The target, an ACB domain-containing protein from Agaricomycotina (possibly one domain of it): MSAFDKAVAIVKALPADGPTKPTQDQQLEFYGLFKQANEGDCTGPAPGAFNFTAKYKYNAWKKLEGMSKDDAKAKYVALLKSMLEKADDADSKKALEELSA

The starting binder, a 124-residue nanobody: QVQLVESGGGLVQPGGSLRLSCVASGFTISSPSVDLMGWFRQAPGKEREGLSLINIREGGKTSYSDSVKGRFTISRDNAKNTVYLQMNSLKPEDTAVYYCVAPLRIRGNFYIYWGQGTQVTVSS

This is the structural model for those sequences.
């Protein structure tokens, strides 16, 4: 299981509350990196201007245009590590060990 | 606390004009936390419809829905912390409650704030 695959699983399992809850900016950053890592550059049409959530997601992916899939995977893992190290609780330390194994 | 308060609604004859105001409090409309400000409306029995946006981060670039393009103009006055909607050539179909909207970034999170709305009625 790759470090990226482990990181994706850990992010999906993060509790709704607690010291590791990602902000919406962080959720968008994970989303953009995940899409870039799996699909490459964003090529679909921009969503309508009045659909704010769709625009934020589109922009989070689109701004990574040109980043390689491997670089996107590495940045996804690095973002998660940074969050878990900052949280410094028992569950975060466990997740960090799992990510490094 | 964040608030948006609309004013300037009322009864107007077809072909008439109104200027709506949206006064913001609890944040500064020119702040980096503000991506855009905008106007939506909701007519009875219809879903809320987007009308106009002003994109603060893109130098005040404006957008309009096809239904109001050429008749409505969004603008702002940073000194008054206010966004405006100038509505010209009003039609009975423009009868609705008009809402100001601001999606804000606060400590890495986005919140969509709405005003209470102001009624616009276009009727003979």
């Amino acid at each position: 299981m790759s470090a990226f695959d482990k990181a994706v699983a850990i992010v999906k399992a993060l509790p709704a509350d607690g010291p590791t809850k990602p902000t919406q900016d962080q959720q968008l950053e994970f989303y953009g990196l995940f899409k870039q890592a799996n699909e490459g550059d964003c090529t679909g049409p921009a969503p309508g201007a009045f659909n704010f959530t769709a625009k934020y997601k589109y922009n989070a992916w689109k701004k990574l245009e040109g980043m390689s899939k491997d670089d996107a995977k590495a940045k996804y893992v690095a973002l998660l590590k940074s969050m878990l190290e900052k949280a410094d609780d028992a569950d975060s330390k466990k997740a960090l060990e799992e990510l490094s194994a | 606390q964040v608030q948006l308060v609309e004013s300037g609604g009322g009864l107007v004859q077809p072909g008439g004009s109104l200027r709506l105001s949206c006064v913001a409090s609890g944040f500064t409309i020119s702040s980096p936390s503000v991506d855009l400000m905008g106007w939506f409306r909701q007519a009875p029995g219809k879903e809320r419809e987007g009308l106009s946006l002003i994109n603060i981060r893109e130098g005040g670039k404006t957008s309009y829905s096809d239904s109001v393009k050429g008749r409505f103009t969004i603008s702002r006055d940073n000194a008054k912390n206010t966004v405006y909607l100038q509505m010209n050539s009003l039609k009975p179909e423009d009868t609705a409650v008009y809402y100001c909207v601001a999606p804000l970034r606060i400590r890495g999170n986005f919140y969509i704030y709405w005003g209470q709305g102001t009624q616009v009625t276009v009727s003979s």

The target site comprises Gln24, Asp25, Leu28, Phe52, Lys55 and Tyr56 in helices, and Thr23, Ala49 and Phe50 in loops. The binder initially surrounds target Phe52 with hydrophobic side chains, while its CDR3 loop hydrogen-bonds to target Gln24 and Asp25. Numbering is sequential along each chain, without an antibody scheme.

Every structure and outcome here is computed, and none is measured. Each trial alters the parent, meaning the best design so far.

## Trial 1

Would P103Q with G108N change how the binder holds the target?

Prediction: Yes, it binds more weakly than the parent.

In CDR3, Gln103 keeps proline's contact with target Phe52 and adds a hydrogen bond to target Tyr56. Gly108 makes backbone bonds to target Gln24 and Asp25, but Asn108 keeps only the second. That loss may outweigh the gain.

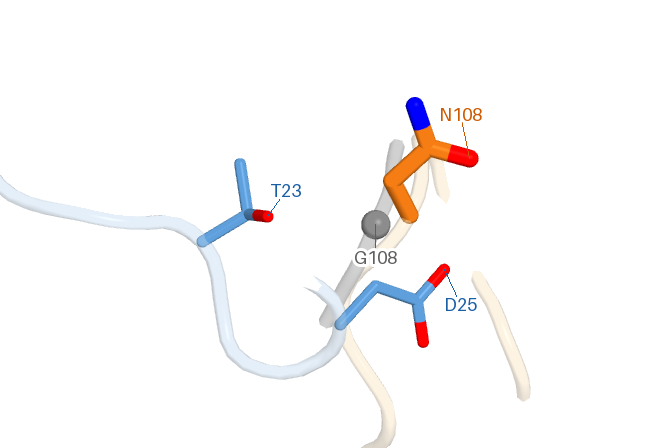
G108N beside target Thr23 and Asp25, with the old side chain gray, the new one orange and target residues blue. Each close-up shows one of several predicted models, with close polar atoms joined by dashes; the text counts only contacts that most of the models share.

## Trial 2

Would V101M with R105N bind better or worse than the parent?

Prediction: Neither; about the same, so the parent stays.

In CDR3, Met101 rests against target Phe52 as valine does. Asn105 replaces arginine's salt bridge to target Asp25 with a hydrogen bond, suggesting that a neutral partner can suffice.

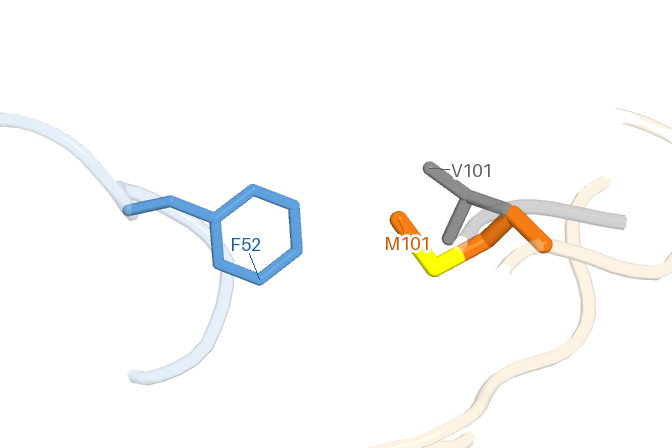
V101M beside target Phe52.

## Trial 3

Would passing over L36A with N55Y mean missing a better binder?

Prediction: No, it binds about the same.

Shortening Leu36 in CDR1 removes its contact with target Phe52. In CDR2, Tyr55 grazes target Ala49 and Lys55, where asparagine has no lasting contact. The two effects may be small or may cancel.

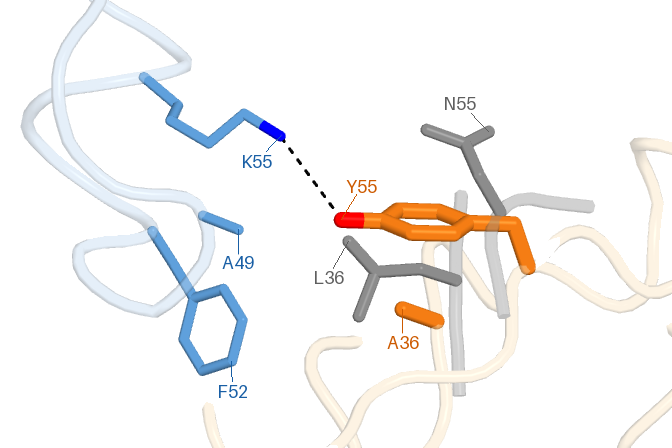
L36A and N55Y with target Ala49, Phe52 and Lys55.

## Trial 4

Is the version with L53Y and F110L a better binder than the parent?

Prediction: No, it is far poorer.

In the parent, CDR2's Leu53 lies against target Ala49, Phe50 and Phe52, and CDR3's Phe110 against target Gln24, Asp25, Leu28 and Tyr56. The variant cannot be placed reliably on the target, so contacts cannot explain the decline.

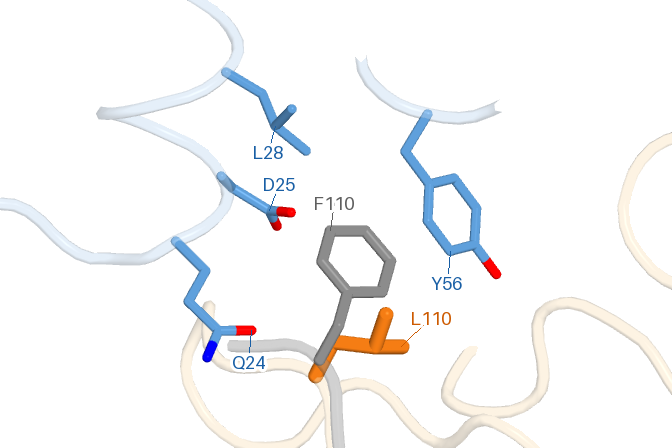
F110L with target Gln24, Asp25, Leu28 and Tyr56.

## Trial 5

Would D35I with N109L make any difference to binding?

Prediction: Yes, it becomes far weaker.

The parent's Asp35, in CDR1, hydrogen-bonds to target Tyr56, and its Asn109, in CDR3, to the backbone of target Gln24. Hydrocarbon side chains cannot make these bonds. That is a plausible cause, though there is no dependable model of the new complex.

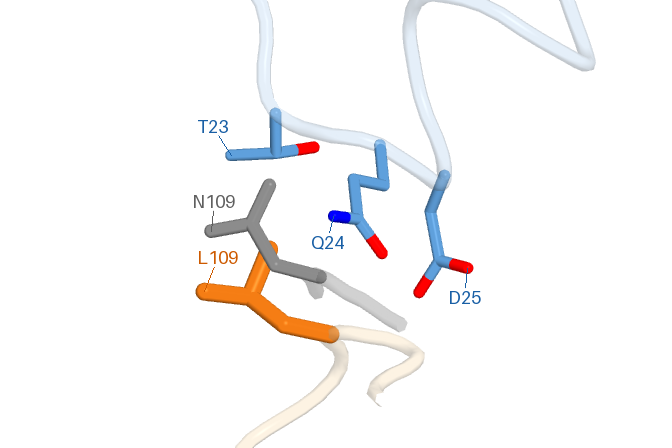
N109L with target Thr23, Gln24 and Asp25.

## Trial 6

Does M37V with F110I bind better or worse than the parent?

Prediction: Better, and both swaps carry forward.

Position 37 in CDR1 makes no lasting target contact before or after. Ile110 keeps the backbone bond to target Gln24 and the packing against Tyr56, but gives up phenylalanine's packing against target Gln24, Asp25 and Leu28. These contacts do not explain the gain, and neither swap can be credited alone.

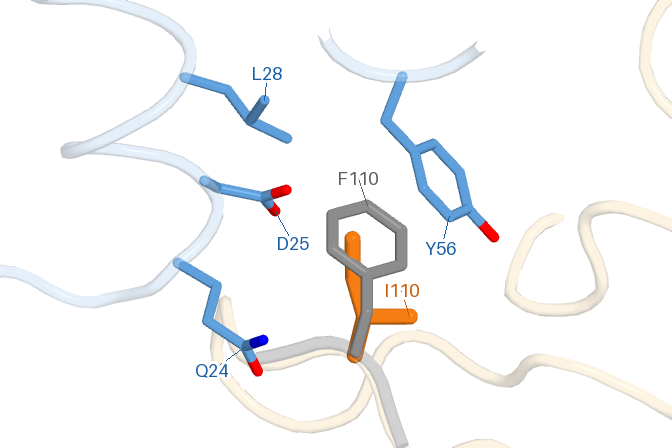
F110I with target Gln24, Asp25, Leu28 and Tyr56.

## Trial 7

Would skipping L36W with G108Y mean overlooking a better binder?

Prediction: No, binding declines sharply.

Trp36 touches target Phe52 as leucine does, but binder Val101 and Pro103 lose hold of that ring. Tyr108 leans on target Thr23 while losing glycine's hydrogen bonds to target Thr23 and Gln24. The added bulk may displace CDR3.

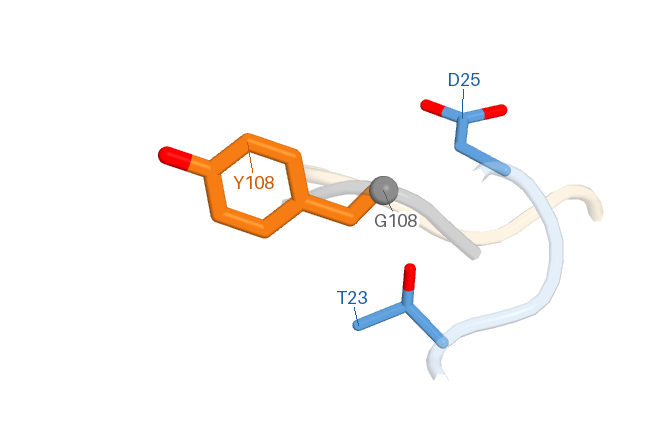
G108Y beside target Thr23 and Asp25.

## Trial 8

Does G108R with I110V improve on the parent?

Prediction: No, it is a poorer binder.

Val110 preserves isoleucine's contacts. Arg108 lies against target Asp25 without forming a salt bridge, and glycine's bonds to target Thr23 and Gln24 disappear. Glycine may allow a backbone shape that other residues adopt less easily.

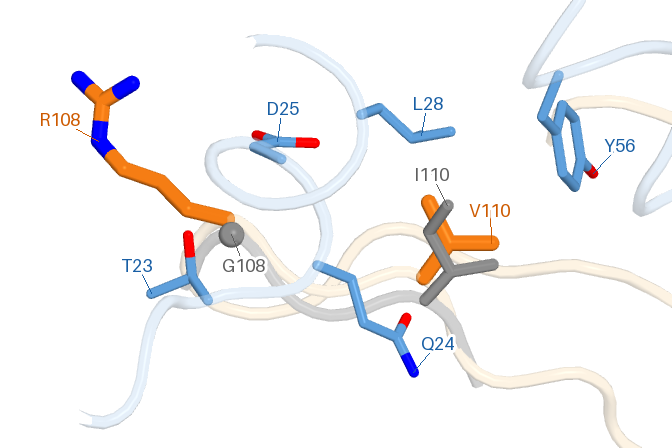
G108R and I110V with target Thr23, Gln24, Asp25, Leu28 and Tyr56.

## Trial 9

Would L53N with I110N bind any differently from the parent?

Prediction: Yes, far more weakly.

The parent's Leu53 covers target Ala49 and Phe50, and its Ile110 meets target Tyr56. Polar asparagines probably suit these largely nonpolar surfaces poorly, but no trustworthy arrangement of the complex emerges to confirm it.

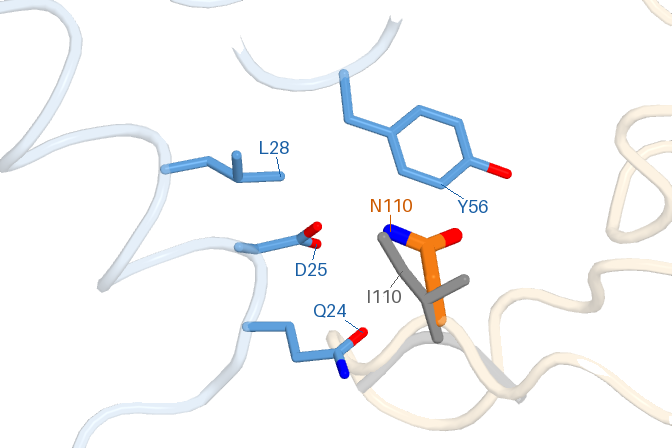
I110N with target Gln24, Asp25, Leu28 and Tyr56.

## Trial 10

Would D35E with R105S strengthen or weaken binding?

Prediction: Weaken it.

The longer Glu35 loses aspartate's hydrogen bond to target Tyr56 and only brushes it. The short Ser105 scarcely reaches target Asp25, ending the salt bridge. Either lost polar link could account for the result.

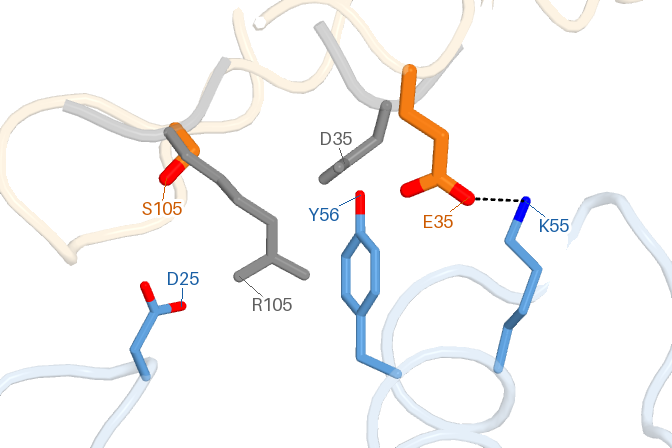
D35E and R105S with target Asp25, Lys55 and Tyr56.

## Trial 11

Would leaving out P103A with R105H cost us a better binder?

Prediction: No, it roughly matches the parent, which stays.

Ala103 loses proline's contact with target Phe52, while His105 trades the salt bridge to target Asp25 for a hydrogen bond. Binder Leu53 and Ser65 gain contacts with target Phe52 and Phe50, respectively, which may compensate.

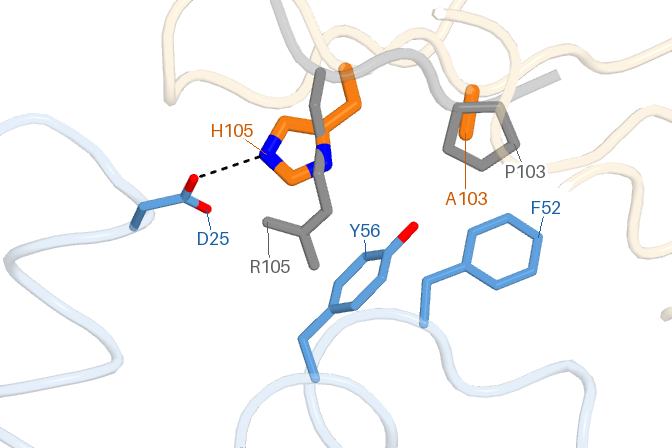
R105H and P103A with target Asp25, Phe52 and Tyr56.

## Trial 12

Is R105T with I110L a stronger binder than the parent?

Prediction: No, it is weaker.

Thr105 loses the salt bridge and hardly meets target Asp25. Leu110 still touches target Tyr56, but both it and binder Gly108 lose their backbone bonds to target Gln24. A new salt bridge from binder Asp35 to target Lys55 apparently cannot make up the difference.

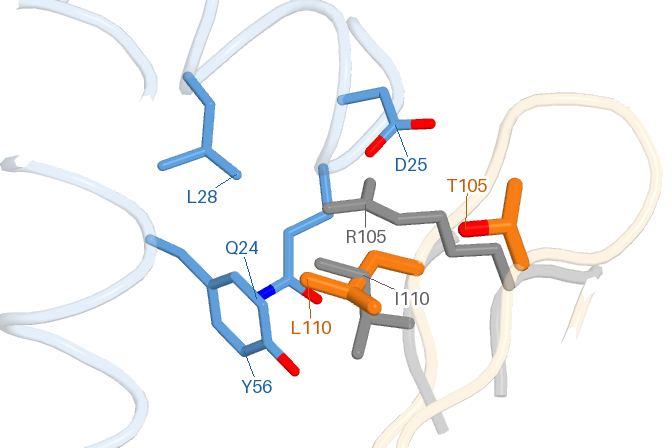
I110L and R105T with target Gln24, Asp25, Leu28 and Tyr56.

## Trial 13

Would E58D with R105N alter binding?

Prediction: No, it is essentially unchanged, and the parent stays.

Neither acid at CDR2 position 58 engages the target steadily. Asn105 again replaces the salt bridge to target Asp25 with a hydrogen bond. Its lost charge seems dispensable, although a salt bridge gained between binder Asp35 and target Lys55 may help.

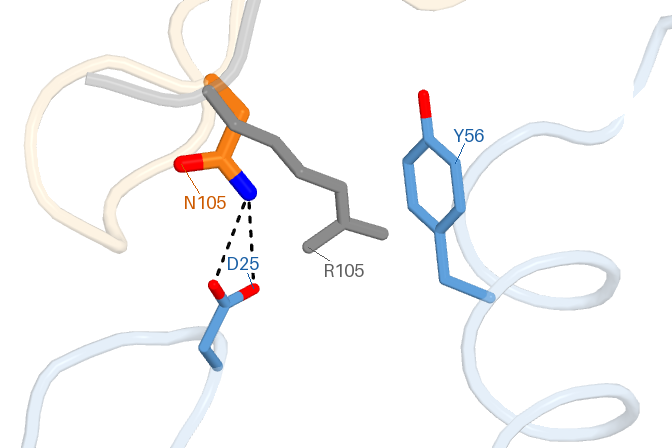
R105N beside target Asp25 and Tyr56.

## Trial 14

Would T28S with P103V bind better or worse than the parent?

Prediction: Better, making this the new parent.

Position 28 in CDR1 stays off the interface. Val103 keeps proline's contact with target Phe52, while binder Leu53 regains that ring and binder Ser65 reaches target Phe50. Branched, nonpolar valine may fit this aromatic patch well, but its effect is not isolated from T28S.

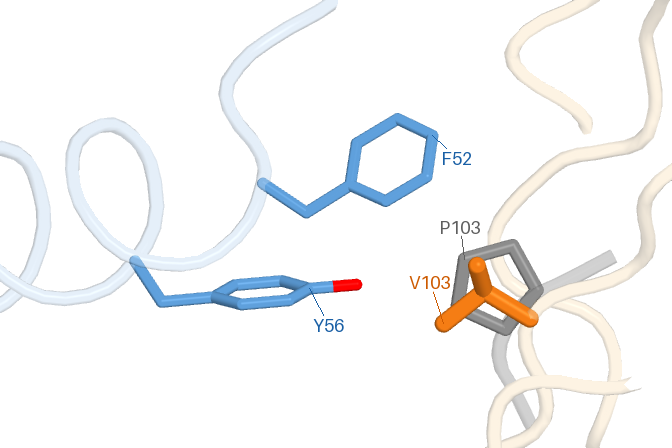
P103V beside target Phe52 and Tyr56.

## Trial 15

Would setting aside L53I with G108H mean missing a better binder?

Prediction: No, binding declines.

Ile53 keeps target Ala49 and Phe50 but loses Phe52, so branching position may matter. His108 adds a hydrogen bond to target Asp25 yet, like the earlier glycine replacements, loses the backbone bond to target Gln24.

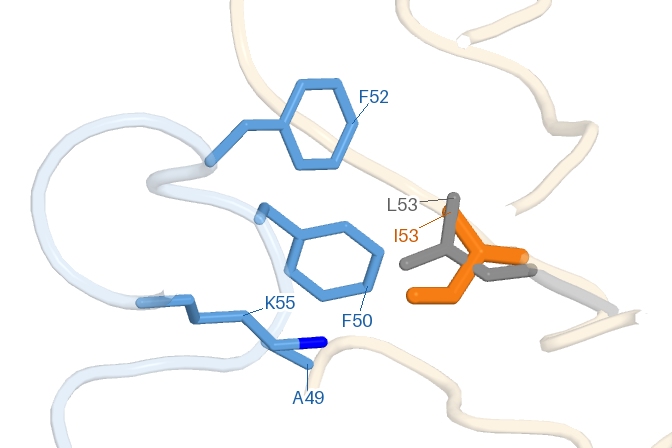
L53I with target Ala49, Phe50, Phe52 and Lys55.

## Trial 16

Does L36H with R105K make a better binder than the parent?

Prediction: No, a poorer one.

His36 exchanges leucine's packing against target Phe52 for a hydrogen bond to target Lys55. Lys105 retains the salt bridge to target Asp25 but lacks the contact arginine now makes with target Tyr56. Losing both aromatic contacts together may be the cost.

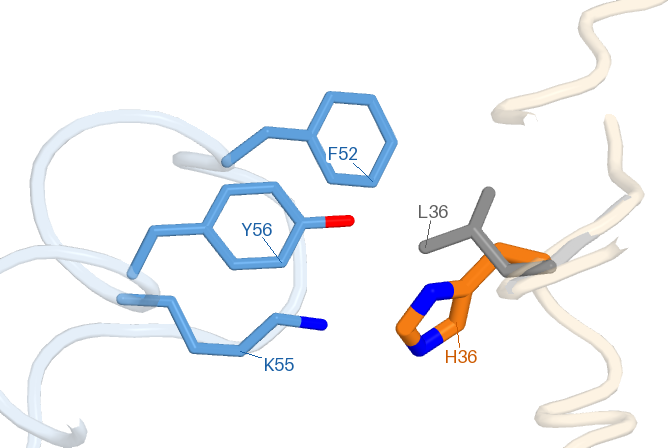
L36H with target Phe52, Lys55 and Tyr56.

## Trial 17

Would L53Y with R105N shift the strength of binding?

Prediction: Yes, it is far weaker.

Tyr53 keeps leucine's partners and adds a hydrogen bond to target Lys55. Asn105 hydrogen-bonds to target Asp25, giving up the salt bridge and the contact with target Tyr56. Since R105N is tolerated in earlier pairings, suspicion falls on the bulkier tyrosine, though its contacts do not reveal why.

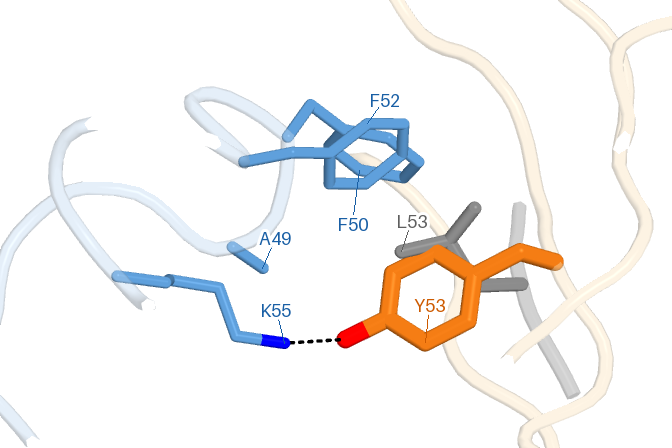
L53Y with target Ala49, Phe50, Phe52 and Lys55.

## Trial 18

Does L36Y with N55D bind better or worse than the parent?

Prediction: Better, and both swaps are kept.

Tyr36 retains leucine's contact with target Phe52 and extends to target Lys55. Asp55 makes no lasting contact, whereas asparagine grazes that lysine. The broader ring may improve packing, and the acid may attract the lysine from a distance; their shares cannot be separated.

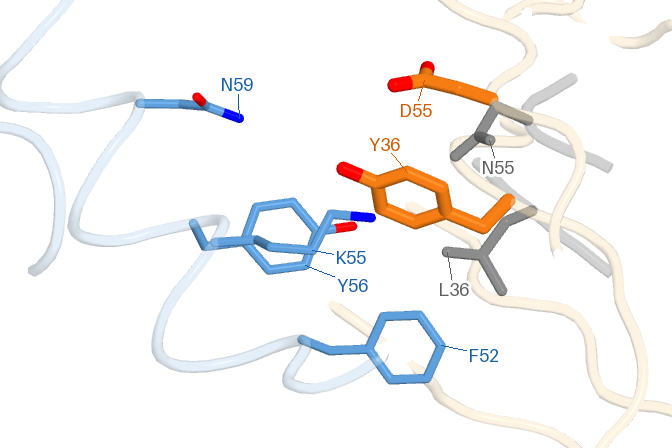
L36Y and N55D with target Phe52, Lys55, Tyr56 and Asn59.

## What this target wants

The best design overall: QVQLVESGGGLVQPGGSLRLSCVASGFSISSPSVDYVGWFRQAPGKEREGLSLIDIREGGKTSYSDSVKGRFTISRDNAKNTVYLQMNSLKPEDTAVYYCVAVLRIRGNIYIYWGQGTQVTVSS

It carries T28S, L36Y, M37V, N55D, P103V and F110I. It is predicted to bind far better than the start, with a confidently modelled interface.

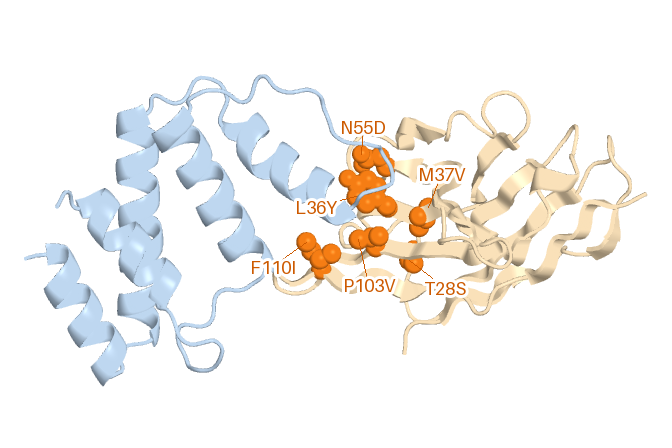
The final complex, with the target pale blue, the binder pale orange and side chains that differ from the start as orange spheres.

The predictions favor hydrophobic cover for target Phe50, Phe52 and Tyr56, supplied by binder Tyr36, Phe40, Leu53, Val103 and Ile110, with Ser65 also touching. Shape appears to matter: the favored design has a ring at 36 but moderate aliphatic side chains at 53, 103 and 110.

They also favor precise polar links. Binder Gly108, Asn109 and Ile110 hydrogen-bond to target Gln24, and binder Asp35 to target Tyr56. Binder position 105 appears to need a side chain that bonds to target Asp25, with arginine retained and asparagine or histidine sometimes comparable.

The predictions argue against replacing binder Gly108 or Leu53, altering Asp35, putting serine or threonine at 105, or making 109 nonpolar or 110 polar. Because every trial pairs two swaps, these preferences remain inferences, strongest where the same pattern recurs with different partners.